# Shaping a minibinder against UPF0102 protein Gobs_3998

The starting design is a helical minibinder of 69 residues with no reliably predicted position on its target, the UPF0102 protein Gobs_3998 from Actinomycetota. All structures and effects on binding described here are computed, not measured.

Target sequence: MSTDRLRDRPDRSGPTTVGRVRTTSDLGAHGERIAAAYLTDSGLRVLDRNWRCRDGELDIVARDGDALVFCEVKTRRAVGFGHPVEAVGHVKQRRLRVLAQRWLAAHDERAPELRFDVVGVLVRVDRPALVTHLRAAFP

Starting binder: PGVDMDALKSEVAEVTQGEVDVEEFMAWIQEQGIDEDDFFNEVMENGTEDQRRQIIRTLVTQWLADRAQ

Computed backbone of the complex, before any changes:
């Protein structure tokens, strides 16, 4: 008579989805920290990071004088192929505009100018990251 | 259709007012793992003049900082 039912044993880790998802998440977080520091050193005041709503996420929201800046961060590794700055396509531009409206609705913030920036971060081996700040990347 | 590297080099020369060795800069670009054809297509084809100038000046500044070490 067998009473061995394995349902009550704690599950040991099966095969893990390796590397790519975790590496991508770590790279993105690293790049965002670099971008935030770059923007602060450039004189912008960072207001929010990784702001979420049901429609998505804004990477960085910052104040630049009379401008409220919604900044997208693009992070790449130098050992792979890719651009230091990647164009933001029309679908993403539309999404970012929706998210900016959501952020403005959730905060009592007024600015005479709204601006969408892109920060490209190229992570290099044994050298500081290359940072490219594209101000007003799209209207 | 094809990549016009002479046009890219001319834009770099114009933005830097002839103050830099454009061929050396382009070699540095390749050394960073930046694909020259993709860089040109994104910058020259899809960017405004102000955006192209911002990117070129930023990269030249970082190239010169790397050289100074």
């Amino acid at each position: 008579m067998s009473t061995d039912r394995l349902r009550d044993r704690p599950d040991r880790s099966g095969p893990t989805t390796v590397g790519r998802v975790r590496t991508t998440s770590d790279l993105g977080a690293h790049g965002e920290r670099i971008a935030a520091a770059y923007l602060t050193d450039s004189g912008l005041r960072v207001l929010d990071r990784n702001w979420r709503c049901r429609d998505g996420e804004l990477d960085i929201v910052a104040r630049d004088g009379d401008a409220l800046v919604f900044c997208e961060v693009k992070t790449r590794r130098a050992v792979g192929f890719g651009h230091p700055v990647e164009a933001v396509g029309h679908v993403k531009q539309r999404r970012l505009r929706v998210l900016a409206q959501r952020w403005l609705a959730a905060h009592d913030e007024r600015a005479p100018e709204l601006r969408f920036d892109v920060v490209g971060v190229l992570v290099r081996v044994d050298r500081p990251a290359l940072v490219t700040h594209l101000r007003a990347a799209f209207p | 259709p094809g990549v016009d590297m002479d046009a890219l080099k001319s834009e770099v020369a114009e933005v830097t007012q002839g103050e830099v060795d454009v061929e050396e800069f382009m070699a540095w670009i390749q050394e960073q793992g930046i694909d020259e054809d993709d860089f040109f297509n994104e910058v020259m084809e899809n960017g405004t003049e102000d955006q192209r100038r911002q990117i070129i000046r930023t990269l030249v500044t970082q190239w010169l900082a790397d050289r100074a070490q």

Each round makes one or two replacements in the baseline, the best binder so far.

## The binder's helices and a connecting loop

What follows from Q62L and L64R in helix 4, where neither original residue has a dependable target contact? Predicted affinity is lower, and the start remains the baseline. The variant has no settled position either, so contacts cannot explain the loss.

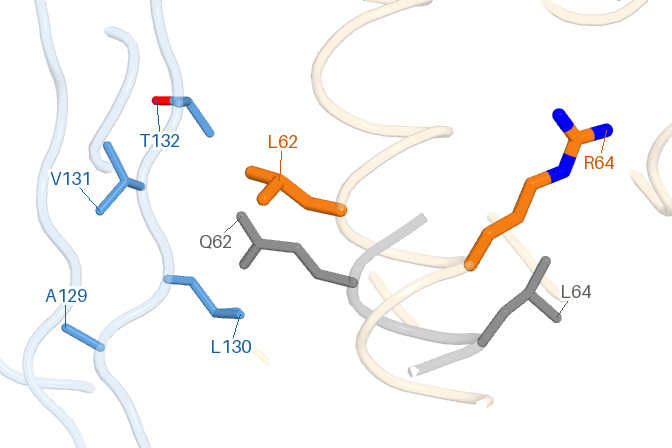
Q62L and L64R are shown with target A129 to T132, with old side chains gray, new ones orange and target residues blue. Dashes in these pictures mark polar contacts in a single prediction; the discussion ignores those that don't recur across predictions.

Does E42S, which removes a helix 3 charge with no established partner, make a difference? Predicted binding is essentially unchanged, and the replacement is dropped. The serine only grazes target H83 and V85, perhaps too lightly to matter.

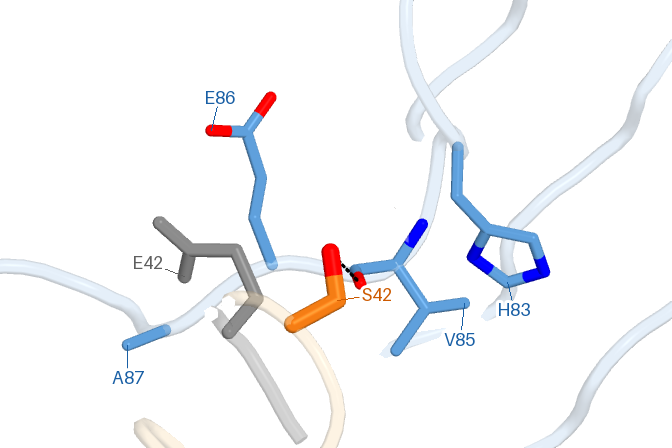
E42S is shown with target H83, V85, E86 and A87.

How does the binder fare with G33V in a loop and T58Y in helix 4, adding bulk where no contacts are established? It is predicted to bind more weakly. Its placement stays uncertain, leaving the cause open, and neither replacement is kept.

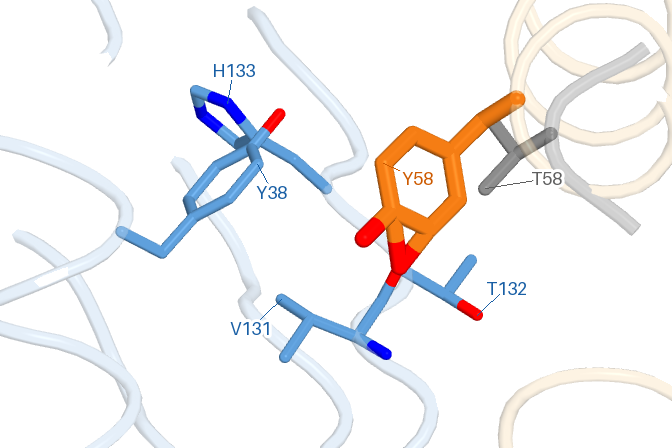
T58Y appears with target Y38, V131, T132 and H133.

What about Q32L in helix 2 and I34N in the next loop, again at positions without clear partners? The pair is inferior by the score and is set aside. Polar and nonpolar character trade places, but no trustworthy interface emerges to explain the result.

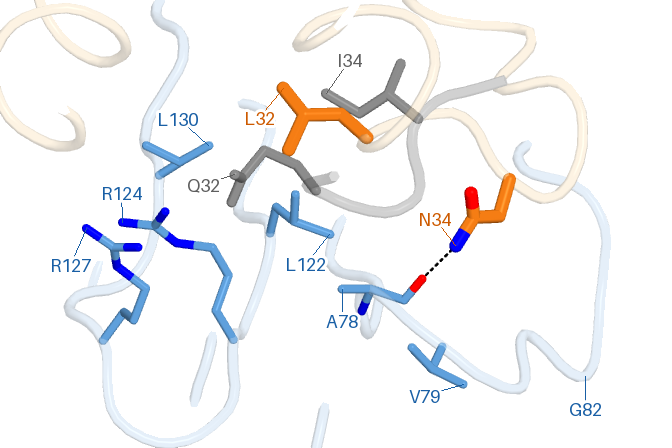
Q32L and I34N are drawn with target residues including A78, L122, R124 and L130.

Suppose Q62L and D66L put leucines at two polar helix 4 positions, neither with a defined contact: what happens? Predicted binding is reduced, so the baseline stands. The extra hydrophobic surface brings no convincing docking arrangement.

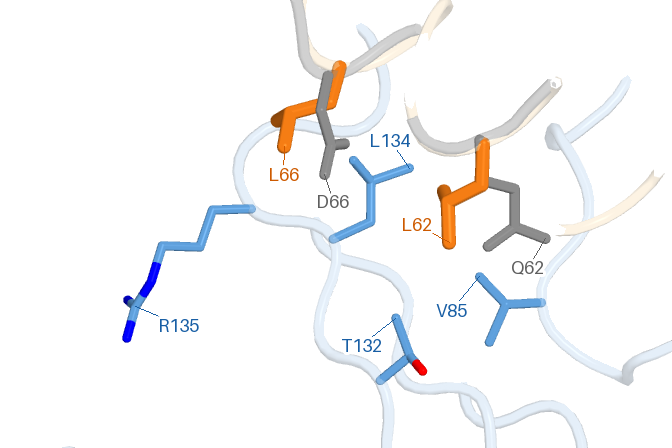
Q62L and D66L appear with target V85, T132, L134 and R135, the old binder overlaid on the new pose.

Where does I34N lead when paired with Q62H, both original residues still lacking reliable contacts? Predicted affinity stays about level, and neither is retained. The binder remains unplaced, and the pairing cannot distinguish two neutral effects from two that cancel.

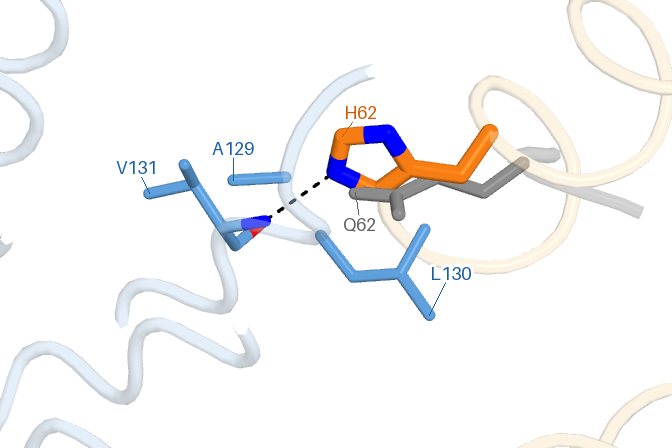
Q62H is shown with target A129, L130 and V131.

## Along helix 4

What comes of Q51H and T58Q, two turns apart on helix 4, at positions with no assignable partners? Predicted affinity is much higher, and both enter the baseline. The binder now has a defined position. Its H51 rests against target L134 and A137 and hydrogen bonds to the backbone of A136, while its Q58 lies against target H133 and bonds to that residue's backbone. Such directional bonds plausibly fix the helix's alignment, though neither replacement can be credited alone.

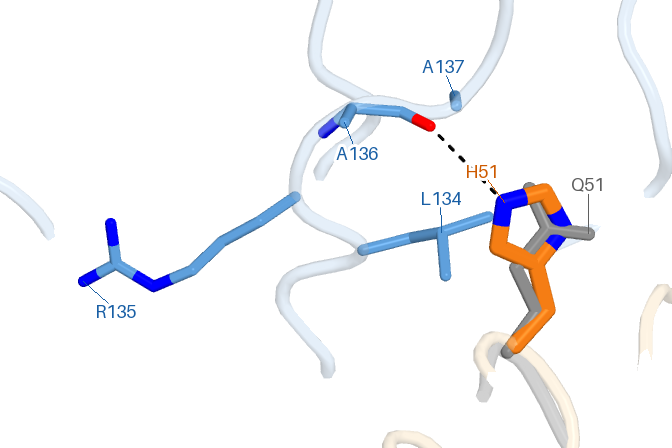
Q51H is drawn with target L134 to A137.

How do H51F and Q58K compare, given that the old side chains bond to the target backbone at A136 and H133? They are predicted to weaken binding greatly and are discarded. The defined position is lost. Phenylalanine keeps a ring but lacks histidine's hydrogen-bonding nitrogens, and lysine cannot accept a hydrogen bond as glutamine can, so either may remove an anchor.

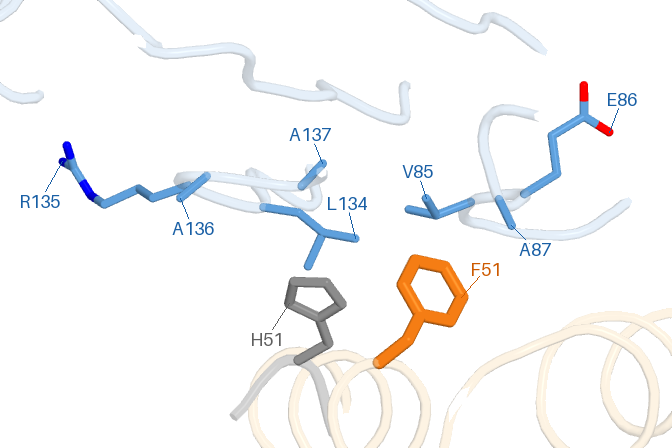
H51F appears with target V85 to A87 and L134 to A137.

What happens when Q17E alters a loop residue with no lasting contact, while Q58N shortens the side chain bonded to target H133? Predicted binding is sharply reduced, and the baseline holds. Docking again becomes uncertain. Asparagine keeps the amide but may fall short of the target backbone, although the added charge at binder position 17 could also contribute.

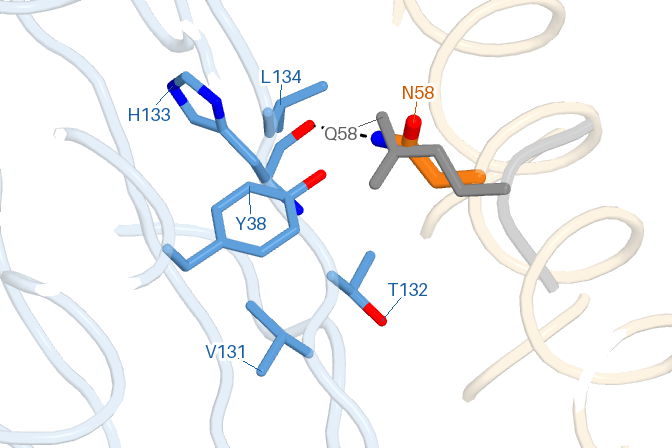
Q58N is shown with target Y38 and V131 to L134.

Binder Q54 lies against target L134 and hydrogen bonds to the backbone of R135, so what does Q54S do? The variant is predicted to bind more weakly, and Q54 stays. Serine makes no persistent contact, probably because it is too short. Packing also disappears between binder I34, I55 and Q58 and target H83, V85 and H133, respectively, suggesting that Q54 steadies the wider interface.

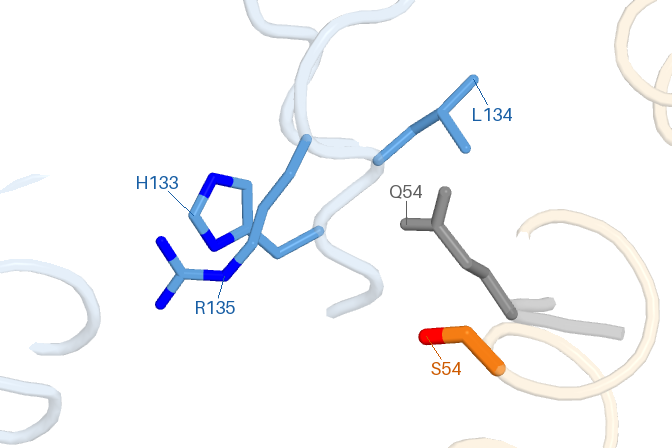
Q54S is drawn with target H133, L134 and R135.

## The face formed by helices 2 and 3

What results from Q32L and E42D, when binder Q32 hydrogen bonds to target R124, and binder E42 meets target E86 and bonds to the backbone of A87? Predicted binding is improved, and both are carried forward. L32 only brushes target A78, R124 and L130, while D42 sits against target A87.

The binder also moves. Its D37 gains a salt bridge to target R76 and its F39 reaches target V118, while its I34 and I55 leave target H83 and V85. This reseating may outweigh the lost hydrogen bonds, but the two replacements' contributions cannot be separated.

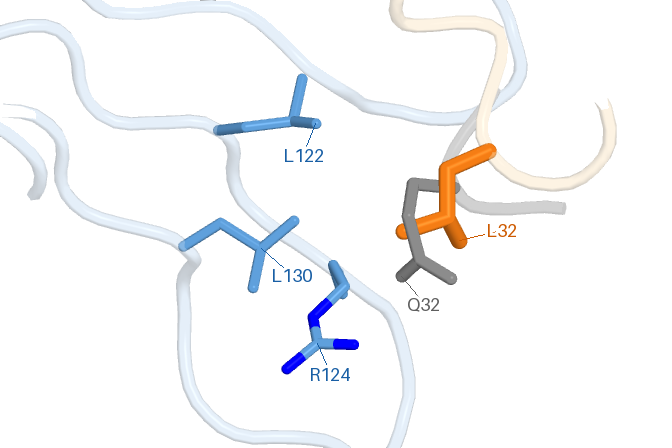
Q32L appears with target L122, R124 and L130.

With binder F39 against target V118, G120 and L134, and binder D42 against target A87, how do F39V and D42L fare? The pair is far inferior by the score and is rejected. V39 has no stable contact, L42 meets target V85, and the shifted binder loses its salt bridge to target R76. Valine probably cannot fill the aromatic ring's space, though the leucine may share responsibility.

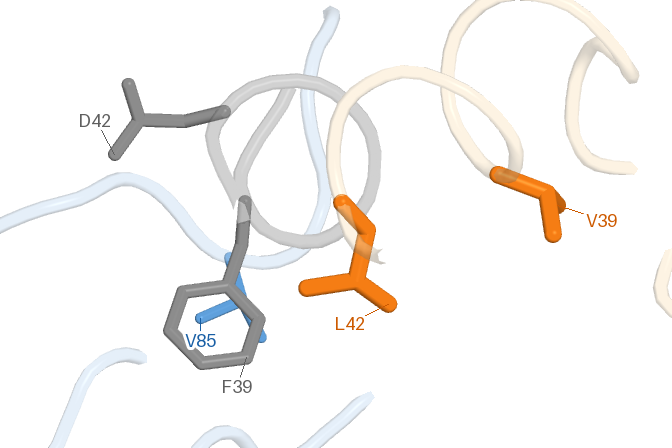
F39V and D42L are shown with target V85, the old binder overlaid on the new pose.

## The end of helix 4, the loops and nearby positions

What does Q62H do alone, now that binder Q62 touches target L130 and hydrogen bonds to the backbone of V131? It is predicted to strengthen binding and joins the baseline. Histidine makes the same contacts, so they do not explain the gain, though its rigid ring might fit better. Its earlier neutral showing came alongside I34N in an undocked binder, which suggests that context matters.

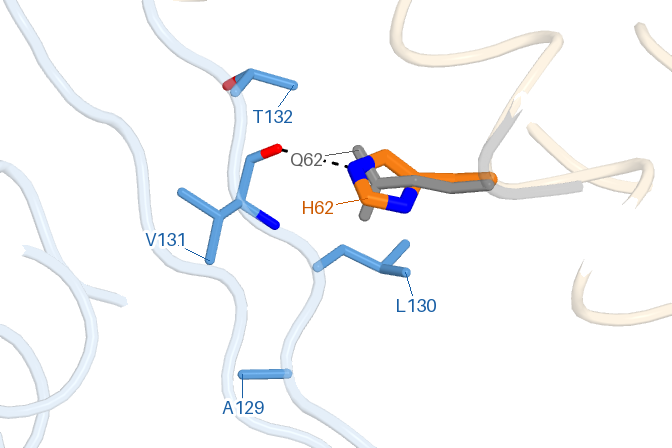
Q62H is drawn with target A129 to T132.

Do I34L and W63F matter, given that binder I34 skims target R76, L122 and L130 and binder W63 has no regular partner? Predicted affinity is about the same, and the baseline is kept. L34 still skims target R76 and L122, and F63 remains unengaged, as might be expected of conservative replacements at the margins.

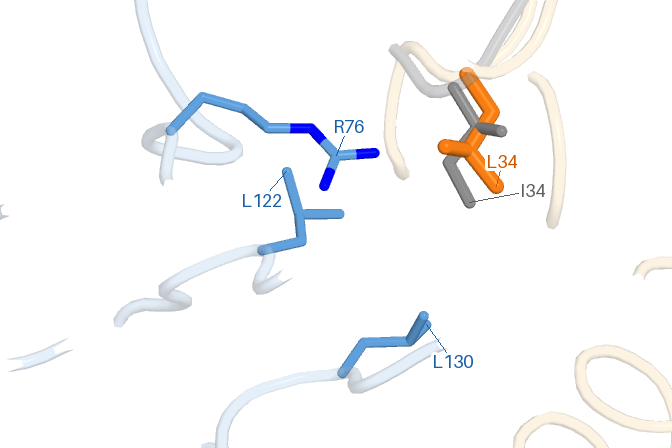
I34L appears with target R76, L122 and L130.

What is the effect of D37E, which lengthens the loop side chain forming the salt bridge with target R76? Predicted affinity is much lower, so D37 is retained. Despite its identical charge, glutamate holds no steady contact. The binder shifts, its L32 meeting target L130 and its I34 meeting target H83 and P84, while its F39 and L59 lose target V118 and T132. The salt bridge seems to depend on length as well as charge.

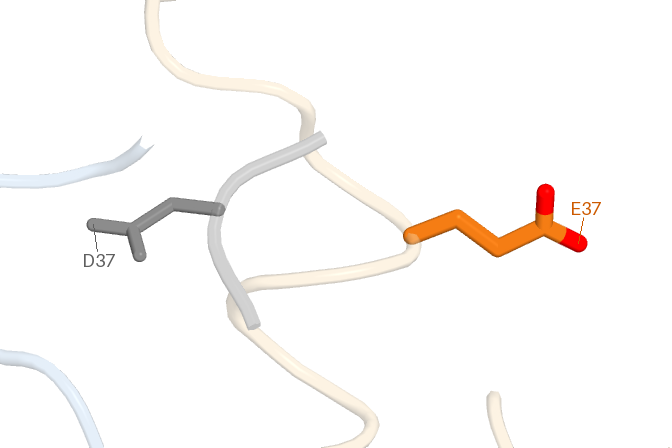
D37E is shown with the old binder overlaid on the new pose and no target residue near enough to draw.

How do V43F and H62A play out, when binder V43 lightly contacts target L134, and binder H62 meets target L130 and bonds to the backbone of V131? The variant is predicted to bind far more weakly and is dropped. A62 loses the bond and only grazes target L130. In a shifted pose, binder F43 and I55 meet target V85, and binder D42 trades target A87 for a hydrogen bond to H83. The salt bridge to target R76 and binder F39's contact with target V118 vanish. A lost anchor, added bulk or both may be responsible.

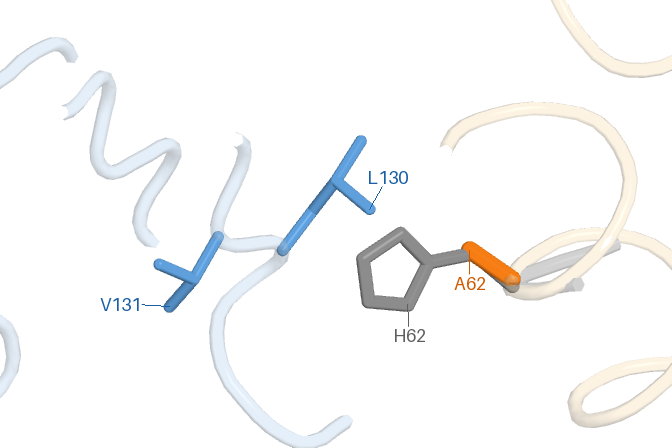
H62A is drawn with target L130 and V131.

Does V20I, adding one carbon to a loop residue without a sustained target contact, change anything? Predicted binding is reduced, and V20 stays. Isoleucine has no sustained contact either, so the interface offers no explanation.

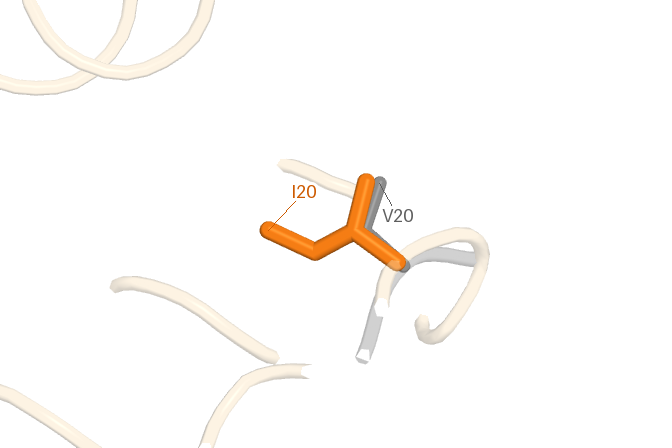
V20I is shown with no target residue close enough to draw.

What follows from Q54M and D66P, where binder Q54 touches target R135 and bonds to its backbone, and binder D66 forms salt bridges with target R124 and R127? They are predicted to weaken binding severely, and neither is adopted. The binder can no longer be placed reliably. Methionine lacks the amide, while proline removes the charge and tends to disrupt helices, so either could be the cause.

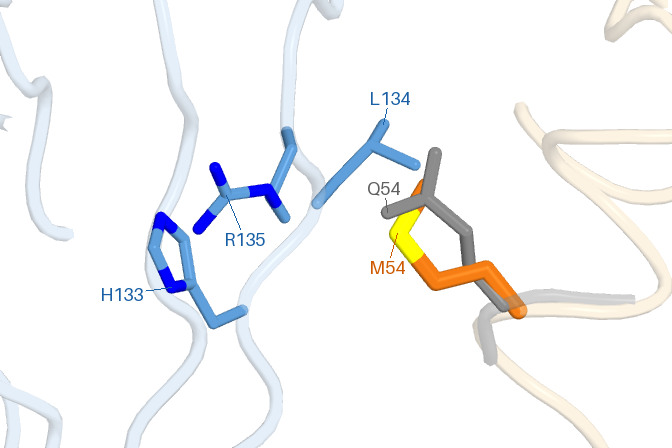
Q54M appears with target H133, L134 and R135, the variant overlaid on the earlier design's pose.

## What this target wants from a binder

The best design carries Q32L, E42D, Q51H, T58Q and Q62H. Its interface is confidently modelled, and its predicted affinity is far higher than the start's.

Final binder: PGVDMDALKSEVAEVTQGEVDVEEFMAWIQELGIDEDDFFNDVMENGTEDHRRQIIRQLVTHWLADRAQ

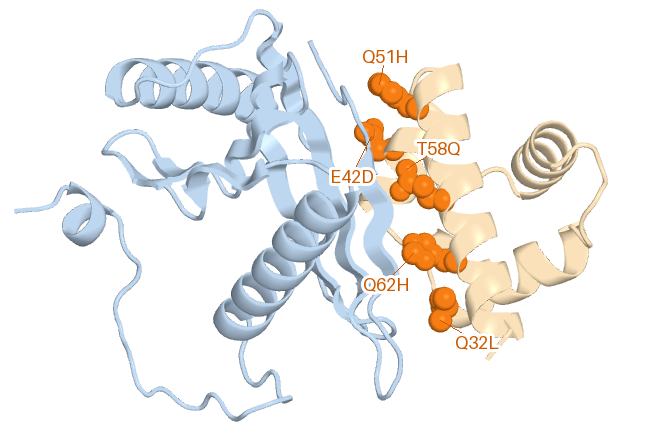
The final complex shows the target in pale blue and the binder in pale orange, with side chains that differ from the start as orange spheres.

The predictions favor a row of hydrogen-bonding side chains along helix 4. Binder H51, Q54, Q58 and H62 reach the target backbone at A136, R135, H133 and V131, respectively, with histidines at the ends and full-length glutamines between them.

Beside this row, they favor hydrophobic packing: an aromatic binder F39 against target V118 and L134, supported by binder W28, L32, I55 and L59 against target L130, L122, L134 and T132, respectively. Short acidic side chains complete the interface. Binder D37 pairs with target R76, binder D66 pairs with target R124 and R127, and binder D38 and D42 rest against target V85 and A87.

The predictions disfavor cutting binder Q54 down to serine, lengthening D37 and, for unclear reasons, V20I. Paired replacements add less certain warnings against removing helix 4's hydrogen-bonding groups, shortening Q58, shrinking F39, putting bulky hydrophobic residues at positions 42 or 43, and placing proline at 66.